# Shaping a minibinder for a streptococcal arsenical resistance repressor

The target, the arsenical resistance operon repressor from Streptococcus: MLDISSDLVVFKALADSNRLRILDYLKKGKSCACDLSDNLGIPQTALSYHMRILCQAKLVKSEQVGKWKHYQLNDNANEQLQSKIDKYFHSVNKLSSYQCKGV

The starting design, an 86-residue minibinder: GIEKLTKKFLKENKKELEKYFKKMAKLSIQSEDSDEFQEVLNDVLIEATDWIDEEVGSAQSYSNREVDIAAKVILKFFRKYKKENQ

The site centers on a target helix bearing Thr45, Ala46, Ser48, Tyr49, His50, Arg52, Ile53 and Gln56. Around it lie the target's loop residues Asp16 and Pro43, helical Asn18, and strand residues Gln64 and Lys69. The binder meets this surface with its second and third helices and the loop between them.

All the structures and changes in binding described here are computed, and none is measured. Every mutation is in the binder, and each mutant is made from the best design so far and compared with it.

## 1. Positions 39 and 64

If the binder carried Glu39 to Gln and Asn64 to Leu, would its binding get stronger?

Result: No, it is predicted to weaken instead. In helix 2 of the binder, Glu39 forms a salt bridge with target Lys69. In helix 3, Asn64 hydrogen-bonds to target Asn18 and rests against Pro43 and Ala46. Gln lacks the charge and Leu the polar group, so either loss could matter, but the mutant cannot be placed reliably on the target. We keep the starting design.

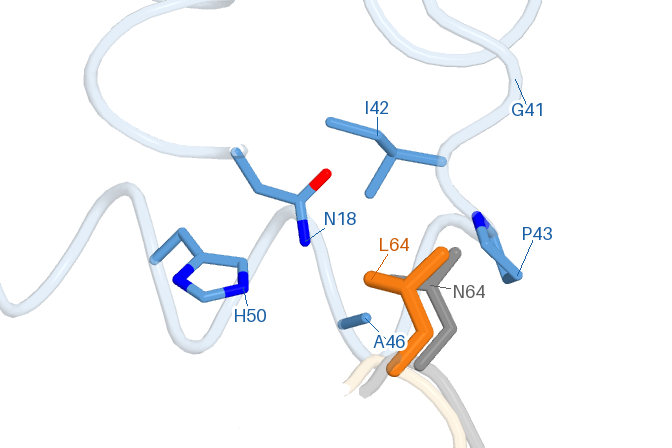
Asn64 to Leu near target Asn18, Pro43 and Ala46, with the old side chain gray, the new one orange and target residues blue. Throughout, dashed lines are the polar contacts of just the one model drawn; the text counts only contacts that most of the models share.

## 2. Positions 67 and 68

Is the variant with Val67 to Ile and Asp68 to Val a stronger binder?

Result: Yes, it is predicted to be stronger. Both positions lie in helix 3. Ile67 keeps valine's contacts with target Ala46 and Tyr49 and also reaches His50. Val68 settles against target Thr45, which Asp68 only grazed. A fuller nonpolar contact is a plausible reason, though we cannot divide the credit. Both mutations carry forward into the new best design so far.

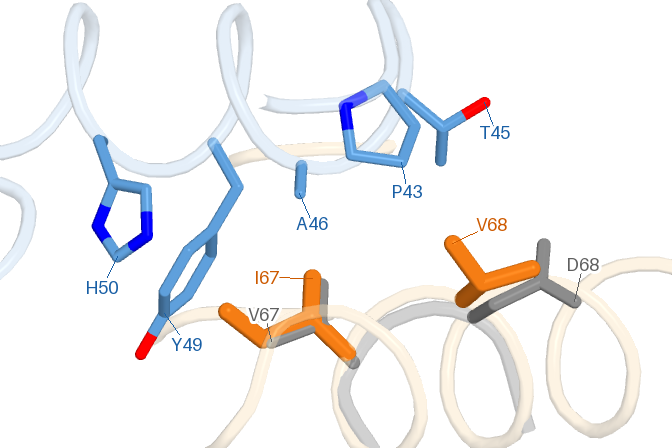
Val67 to Ile and Asp68 to Val, with target Thr45, Ala46, Tyr49 and His50.

## 3. Positions 67 and 71

Does Ile67 to His, together with Ala71 to Ser, weaken the interaction?

Result: Yes, the prediction is a much weaker interaction. Histidine puts a polar ring where the binder's Ile67 fits against target Ala46, Tyr49 and His50. Ala71, a turn along helix 3, only brushes target Thr45. That makes position 67 the likelier cause, but there is no dependable model of the complex to check. The pair is dropped.

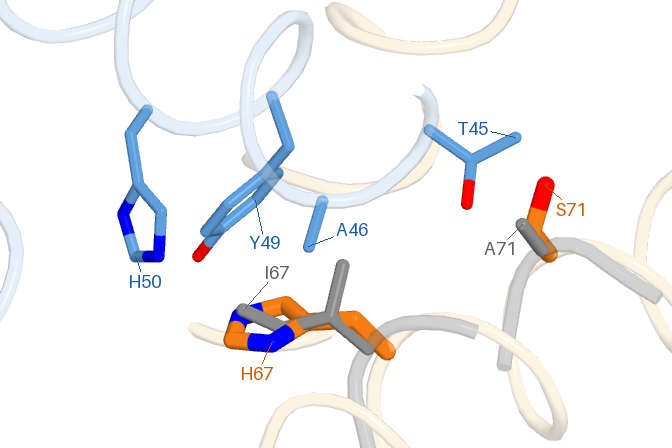
Ile67 to His and Ala71 to Ser, with target Thr45, Ala46, Tyr49 and His50.

## 4. Positions 42 and 62

How would binding shift if the binder took on Asn42 to Gln and Tyr62 to His?

Result: It is not expected to shift much. In helix 2, the longer Gln42 trades asparagine's hydrogen bonds with target Ser48 for one to the backbone of Tyr49, and still touches Ser48 and Arg52. In the binder's loop, Tyr62 skims target Asp16 and Tyr49, while His62 skims only Asp16. These exchanges, with a few elsewhere, seem to balance. Neither mutation is kept.

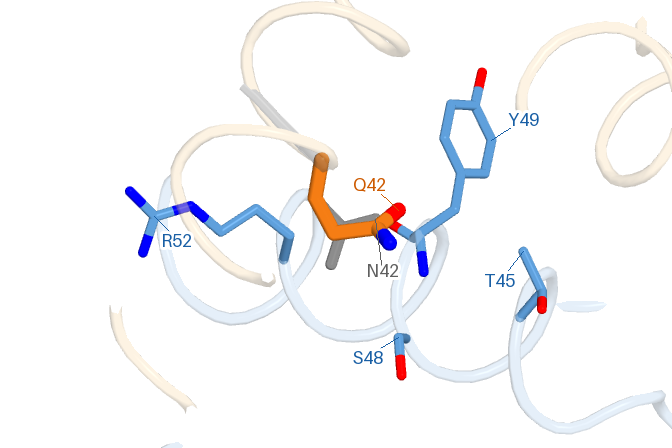
Asn42 to Gln beside target Ser48, Tyr49 and Arg52.

## 5. Positions 39 and 67

What would you expect Glu39 to Asp and Ile67 to Arg to do to binding, if anything?

Result: Weaken it greatly, according to the prediction. Asp keeps the charge that pairs with target Lys69, on a shorter side chain. Arg brings a long, charged group to the binder's snug contact with target Ala46 and Tyr49. No trustworthy arrangement emerges, but a second failure after replacing Ile67 suggests this spot favors nonpolar residues. We discard the pair.

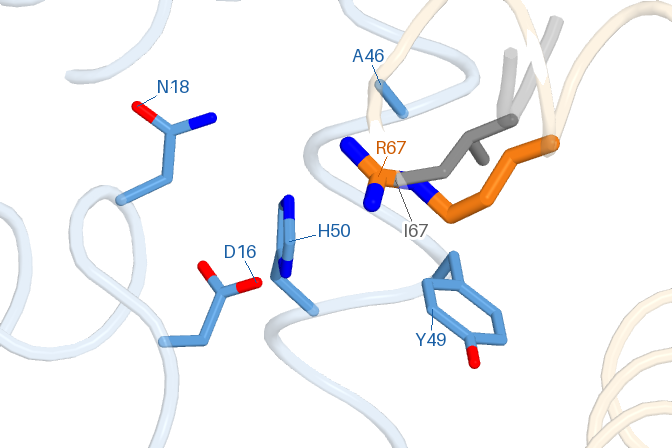
Ile67 to Arg near target Ala46, Tyr49 and His50.

## 6. Positions 45 and 64

If the binder carried Leu45 to Arg and Asn64 to Leu, would it hold the target more tightly?

Result: No, its predicted hold is far weaker. Leu45, in helix 2, lies against the ring of target Tyr49, and Arg introduces a charge there. Leu64 again cannot make the hydrogen bond to target Asn18. The binder's placement is too uncertain to tell which matters more, and neither mutation stays.

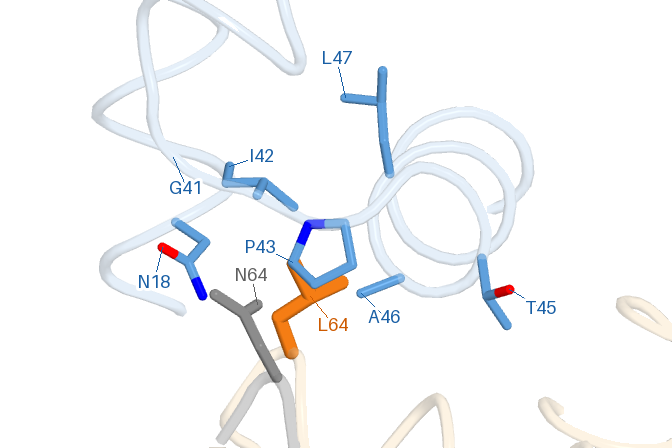
Asn64 to Leu, with the mutant laid onto the earlier design's pose near target Asn18, Pro43 and Ala46.

## 7. Positions 39 and 71

Is the variant with Glu39 to Ala and Ala71 to Gly a stronger binder?

Result: No, it is modelled as a weaker binder. Ala39 loses the salt bridge to target Lys69 and merely grazes Arg52. Gly71 gives up a faint contact with target Thr45, and glycine also tends to loosen helices. The missing charge pair is the most visible loss, though both mutations may contribute. We leave them behind.

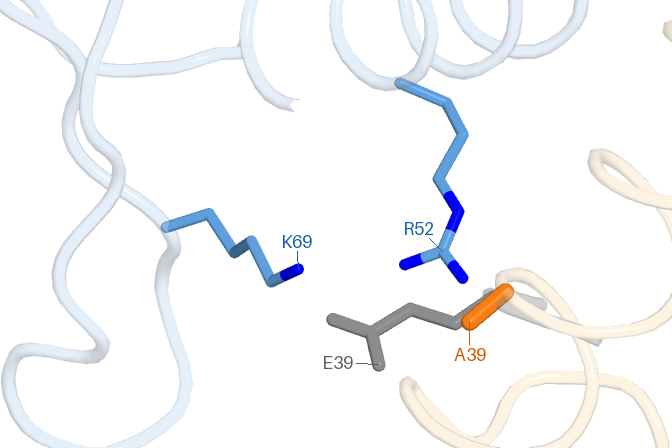
Glu39 to Ala, with target Arg52 and Lys69.

## 8. Positions 42 and 50

Does Asn42 to Gln, combined with Asp50 to Tyr, weaken the interaction?

Result: Yes, the computed interaction is much weaker. Gln42 makes the same contacts as in mutant 4, where it was tolerated, so suspicion falls on position 50 in helix 2. The binder's Asp50 is only just in contact with target Lys12 at this stage, whereas Tyr50 leans against it. Losing a negative charge near that lysine may hurt, but the contacts do not explain so large a drop. The pair is set aside.

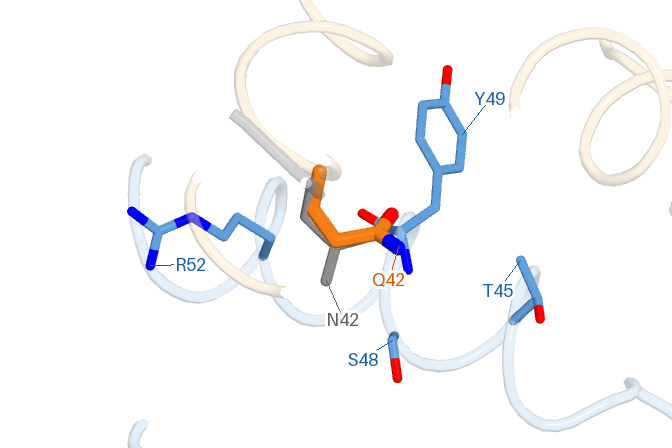
Asn42 to Gln, with target Thr45, Ser48, Tyr49 and Arg52.

## 9. Positions 43 and 45

How would binding shift with Asp43 to Glu and Leu45 to Asp?

Result: It is predicted to weaken. In helix 2, Glu43 preserves the salt bridge to target Arg52 but loses aspartate's hydrogen bond to Gln56. Asp45 still touches target Tyr49, though a carboxylate is probably a poorer partner for that ring than leucine. The binder's Asn42 also loses a hydrogen bond to target Ser48 and its contact with Arg52. Neither mutation goes forward.

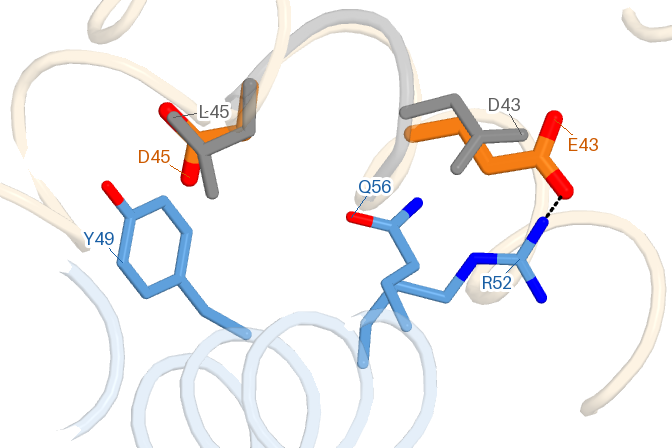
Asp43 to Glu and Leu45 to Asp, with target Tyr49, Arg52 and Gln56.

## 10. Positions 35 and 71

What, if anything, should Asp35 to Asn and Ala71 to Thr do to binding?

Result: Probably nothing, as modelled. Asn35, in helix 2, matches aspartate's hydrogen bond to target Gln64 and its contact with Lys69, which suggests that the charge is dispensable here. Thr71 meets target Thr45 more fully than alanine does, without an evident reward. The best design so far stands.

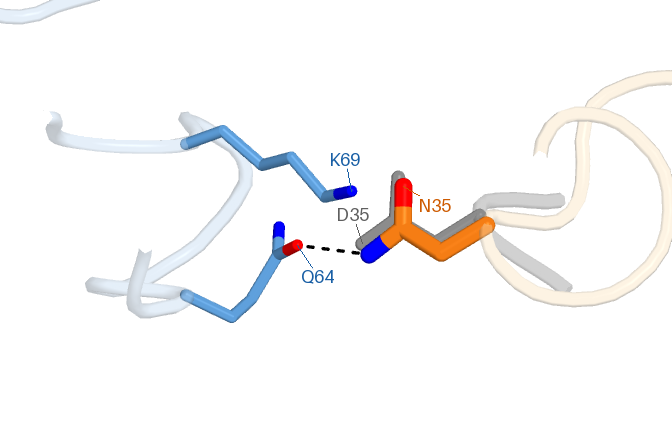
Asp35 to Asn beside target Gln64 and Lys69.

## 11. Positions 39 and 64

If the binder carried Glu39 to Arg and Asn64 to Gln, would binding get stronger?

Result: No, it is expected to weaken instead. Arg39 replaces a salt bridge with a positive charge close to target Arg52 and Lys69, where repulsion is likely. The binder's Asp35 now pairs with that lysine and lets go of target Gln64. The binder's new Gln64 stays against target Pro43 and Ala46, but hydrogen-bonds to the Gly41 backbone in place of Asn18. Either mutation could be costly, and both are dropped.

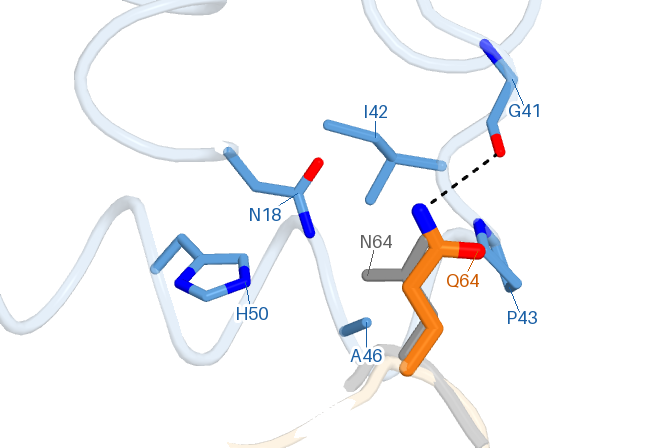
Asn64 to Gln among target Asn18, Gly41, Ile42, Pro43 and Ala46.

## 12. Positions 35 and 71

Is the variant with Asp35 to Tyr and Ala71 to Pro a stronger binder?

Result: No, it is predicted to be far weaker. Tyrosine is much bulkier than the aspartate beside target Gln64 and Lys69. Proline, replacing the alanine near target Thr45, removes a backbone hydrogen-bond donor within helix 3 and may distort it. Without a reliable bound structure, both explanations remain guesses. We keep neither mutation.

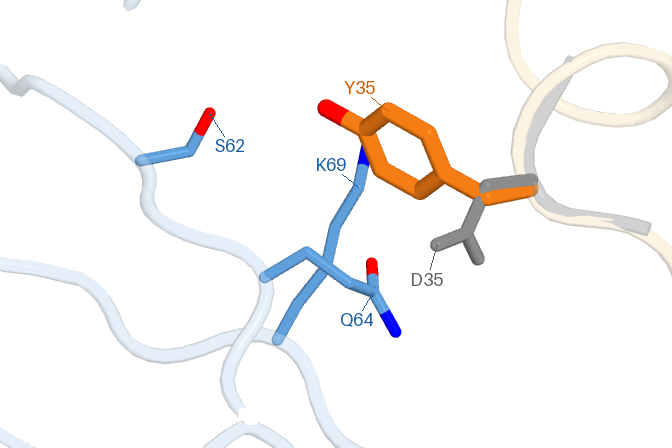
Asp35 to Tyr, with the mutant laid onto the earlier design's pose near target Ser62, Gln64 and Lys69.

## 13. Positions 39 and 43

Do Glu39 to Gln and Asp43 to Trp weaken the interaction?

Result: Yes, severely in the prediction. Gln39 loses the salt bridge to target Lys69 and only brushes Arg52. Trp43 lies against target Arg52, but has neither aspartate's salt bridge to it nor the hydrogen bond to Gln56. Two negative charges have gone from a positive patch, and a large ring apparently cannot compensate. The pair is discarded.

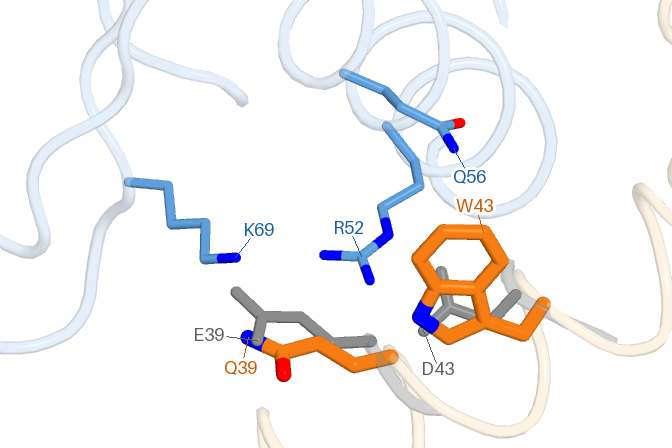
Asp43 to Trp and Glu39 to Gln, with target Arg52, Gln56 and Lys69.

## 14. Positions 39 and 62

How would binding shift if the binder took on Glu39 to Asp and Tyr62 to Pro?

Result: It is predicted to strengthen greatly. Glu39 pairs only with target Lys69, whereas the shorter Asp39 forms salt bridges with both Lys69 and Arg52. Pro62 skims target Asp16 and Tyr49 as tyrosine did, and may stiffen the binder's loop.

Elsewhere, binder Ser61 gains a hydrogen bond to the target's Ala15 backbone, binder Asn64 gains one to target His50, and binder Val68 reaches target Pro43. All three also appear in mutant 4 without a net benefit, so they are unlikely to explain the gain alone.

We cannot credit either mutation separately, but Asp39's presence here points further toward Arg67 as the problem in mutant 5. Both mutations carry forward into the new best design so far.

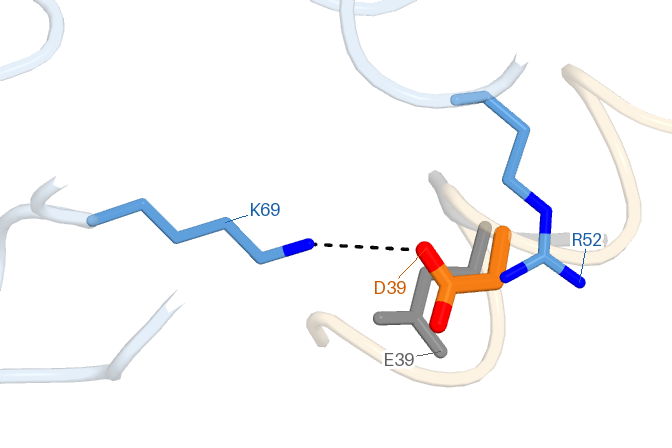
Glu39 to Asp, with target Arg52 and Lys69.

## 15. Positions 14 and 35

What would you expect Lys14 to Leu and Asp35 to Ser to do to binding?

Result: Probably nothing, by the prediction. Position 14, in helix 1, makes no lasting contact with the target as either residue. The binder's Asp35 now simply rests against target Lys69, while Ser35 hydrogen-bonds to both Gln64 and Lys69. Those bonds may only offset the lost charge. Neither mutation is adopted.

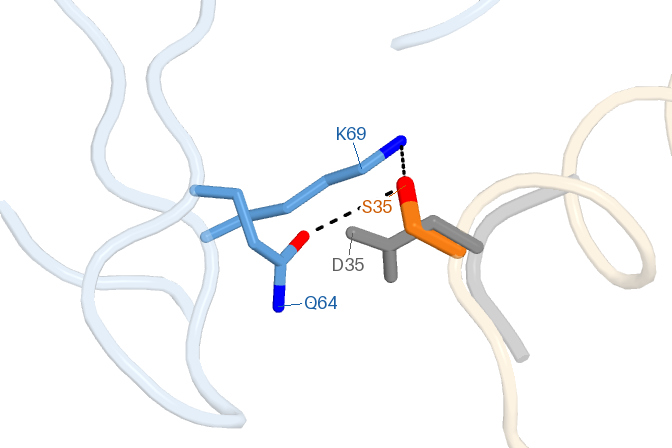
Asp35 to Ser beside target Gln64 and Lys69.

## 16. Positions 35 and 38

If the binder carried Asp35 to Ser and Gln38 to Val, would binding get stronger?

Result: No, predicted binding stays about the same. Ser35 turns aspartate's contact with target Lys69 into a hydrogen bond. In helix 2, Gln38 has no regular partner on the target, and Val38 only just reaches Ser48, probably too lightly to matter. The best design so far is unchanged.

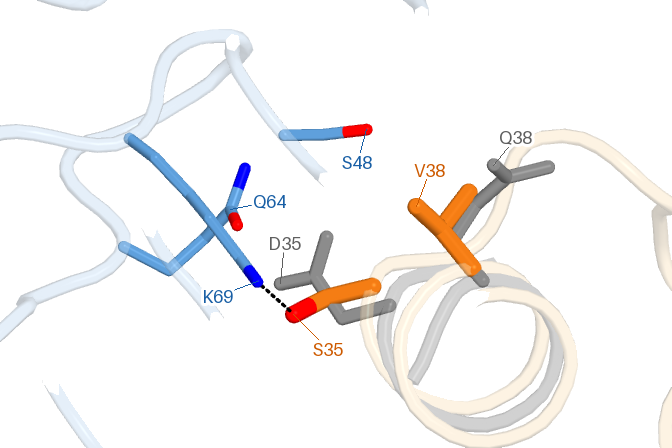
Asp35 to Ser and Gln38 to Val, with target Ser48, Gln64 and Lys69.

## 17. Positions 35 and 60

Is the variant with Asp35 to Ser and Gln60 to Glu a stronger binder?

Result: No, it is expected to bind about as well. Ser35 again hydrogen-bonds to target Gln64 and Lys69, while loop position 60 engages the target with neither side chain. Serine has now made little difference alongside three separate partners, suggesting that it is a fair substitute for Asp35. The pair is not kept.

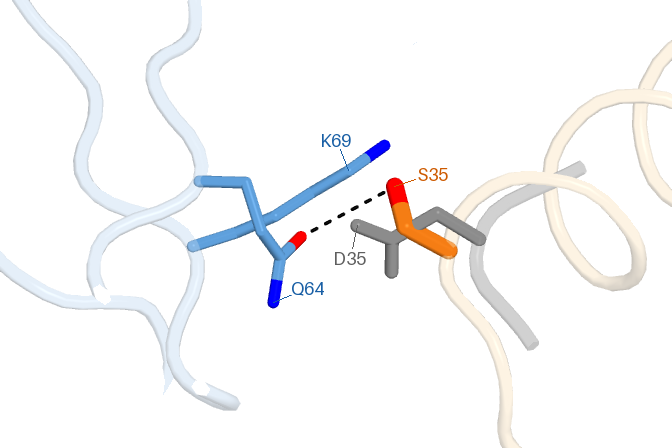
Asp35 to Ser, with target Gln64 and Lys69.

## 18. Positions 62 and 71

Do Pro62 to Ala and Ala71 to Ile weaken the interaction?

Result: Yes, the modelled interaction weakens. Ala62 still grazes target Asp16, but loses proline's light touch on Tyr49 and its constraint on the loop. Ile71 presses against target Thr45, while the binder's Val68 loses contact with that residue. A looser loop or crowding by isoleucine could be responsible. We retain Pro62 and Ala71.

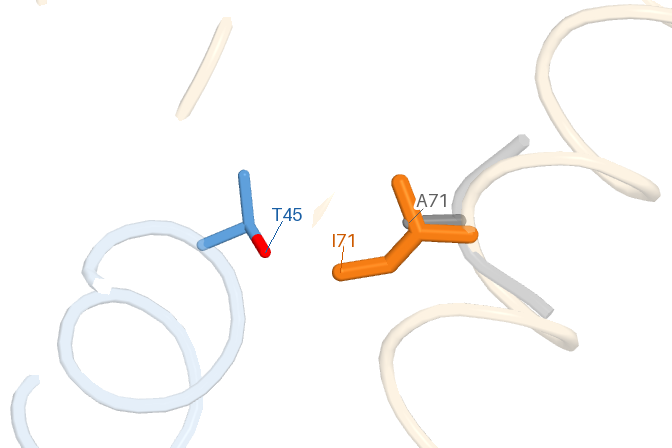
Ala71 to Ile beside target Thr45.

## 19. Positions 21 and 42

How would binding shift with Phe21 to Leu and Asn42 to Asp?

Result: It is not predicted to shift appreciably. Position 21, in helix 1, has no persistent target contact before or after. Asp42 is nearly the same shape as asparagine and keeps both the hydrogen bond to target Ser48 and the contact with Arg52. Its charge makes no new salt bridge, which may be why little changes. Neither mutation is taken up.

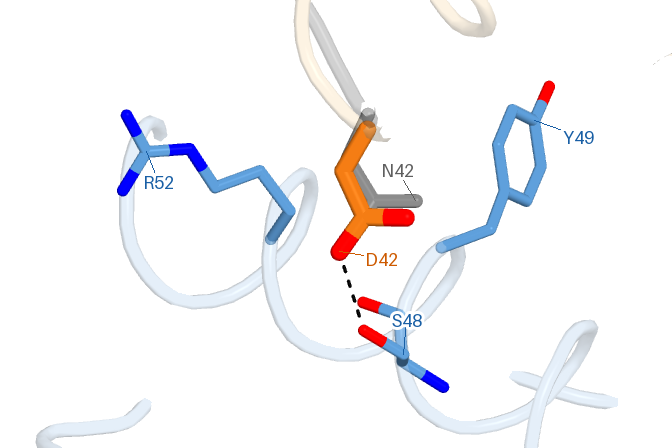
Asn42 to Asp, with target Ser48, Tyr49 and Arg52.

## The best design and what the target wants

Mutant 14 is the best overall, with a confidently modelled interface and much stronger predicted binding than the start. It carries Glu39 to Asp, Tyr62 to Pro, Val67 to Ile and Asp68 to Val.

Its sequence: GIEKLTKKFLKENKKELEKYFKKMAKLSIQSEDSDEFQDVLNDVLIEATDWIDEEVGSAQSPSNREIVIAAKVILKFFRKYKKENQ

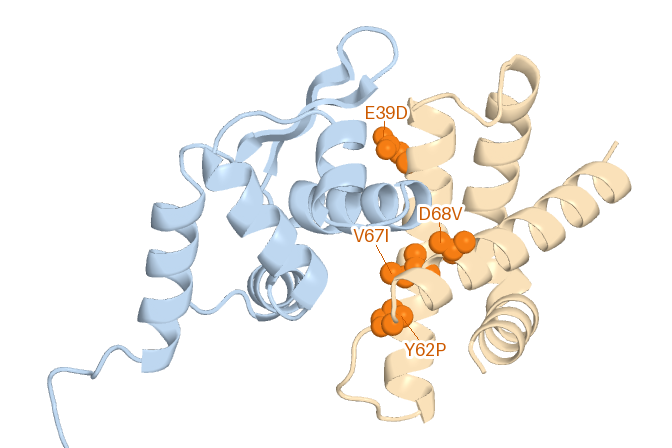
The whole final complex, with the target pale blue, the binder pale orange and the side chains that differ from the start as orange spheres.

Because the mutations come in pairs, preferences at single positions are inferences. The predictions favor short acidic side chains facing the target's positive patch: binder Asp39 pairs with target Arg52 and Lys69, and binder Asp43 with target Arg52 and Gln56.

They also favor a nonpolar core. The binder's Leu45, Ile46 and Ile67 gather around target Tyr49, to which binder Thr49 adds a hydrogen bond, and binder Val68 covers target Pro43 and Thr45.

At the loop and the start of helix 3, they favor Ser61 bonding to target Ala15 and Asp16, proline at 62, and Asn64 bonding to target Asn18 and His50. There is more freedom at binder position 35, which accepts Asp, Asn or Ser, and at 42, where Asn, Asp or Gln can hydrogen-bond to the target helix.

The predictions argue against neutral or positive residues at binder position 39, charge at 45, polar or charged residues at 67, and replacing Asn64. Large rings at 35, 43 or 50 appear only in mutants that fare poorly, as do Gly, Pro and Ile at 71, where Ala or Thr is the safer choice.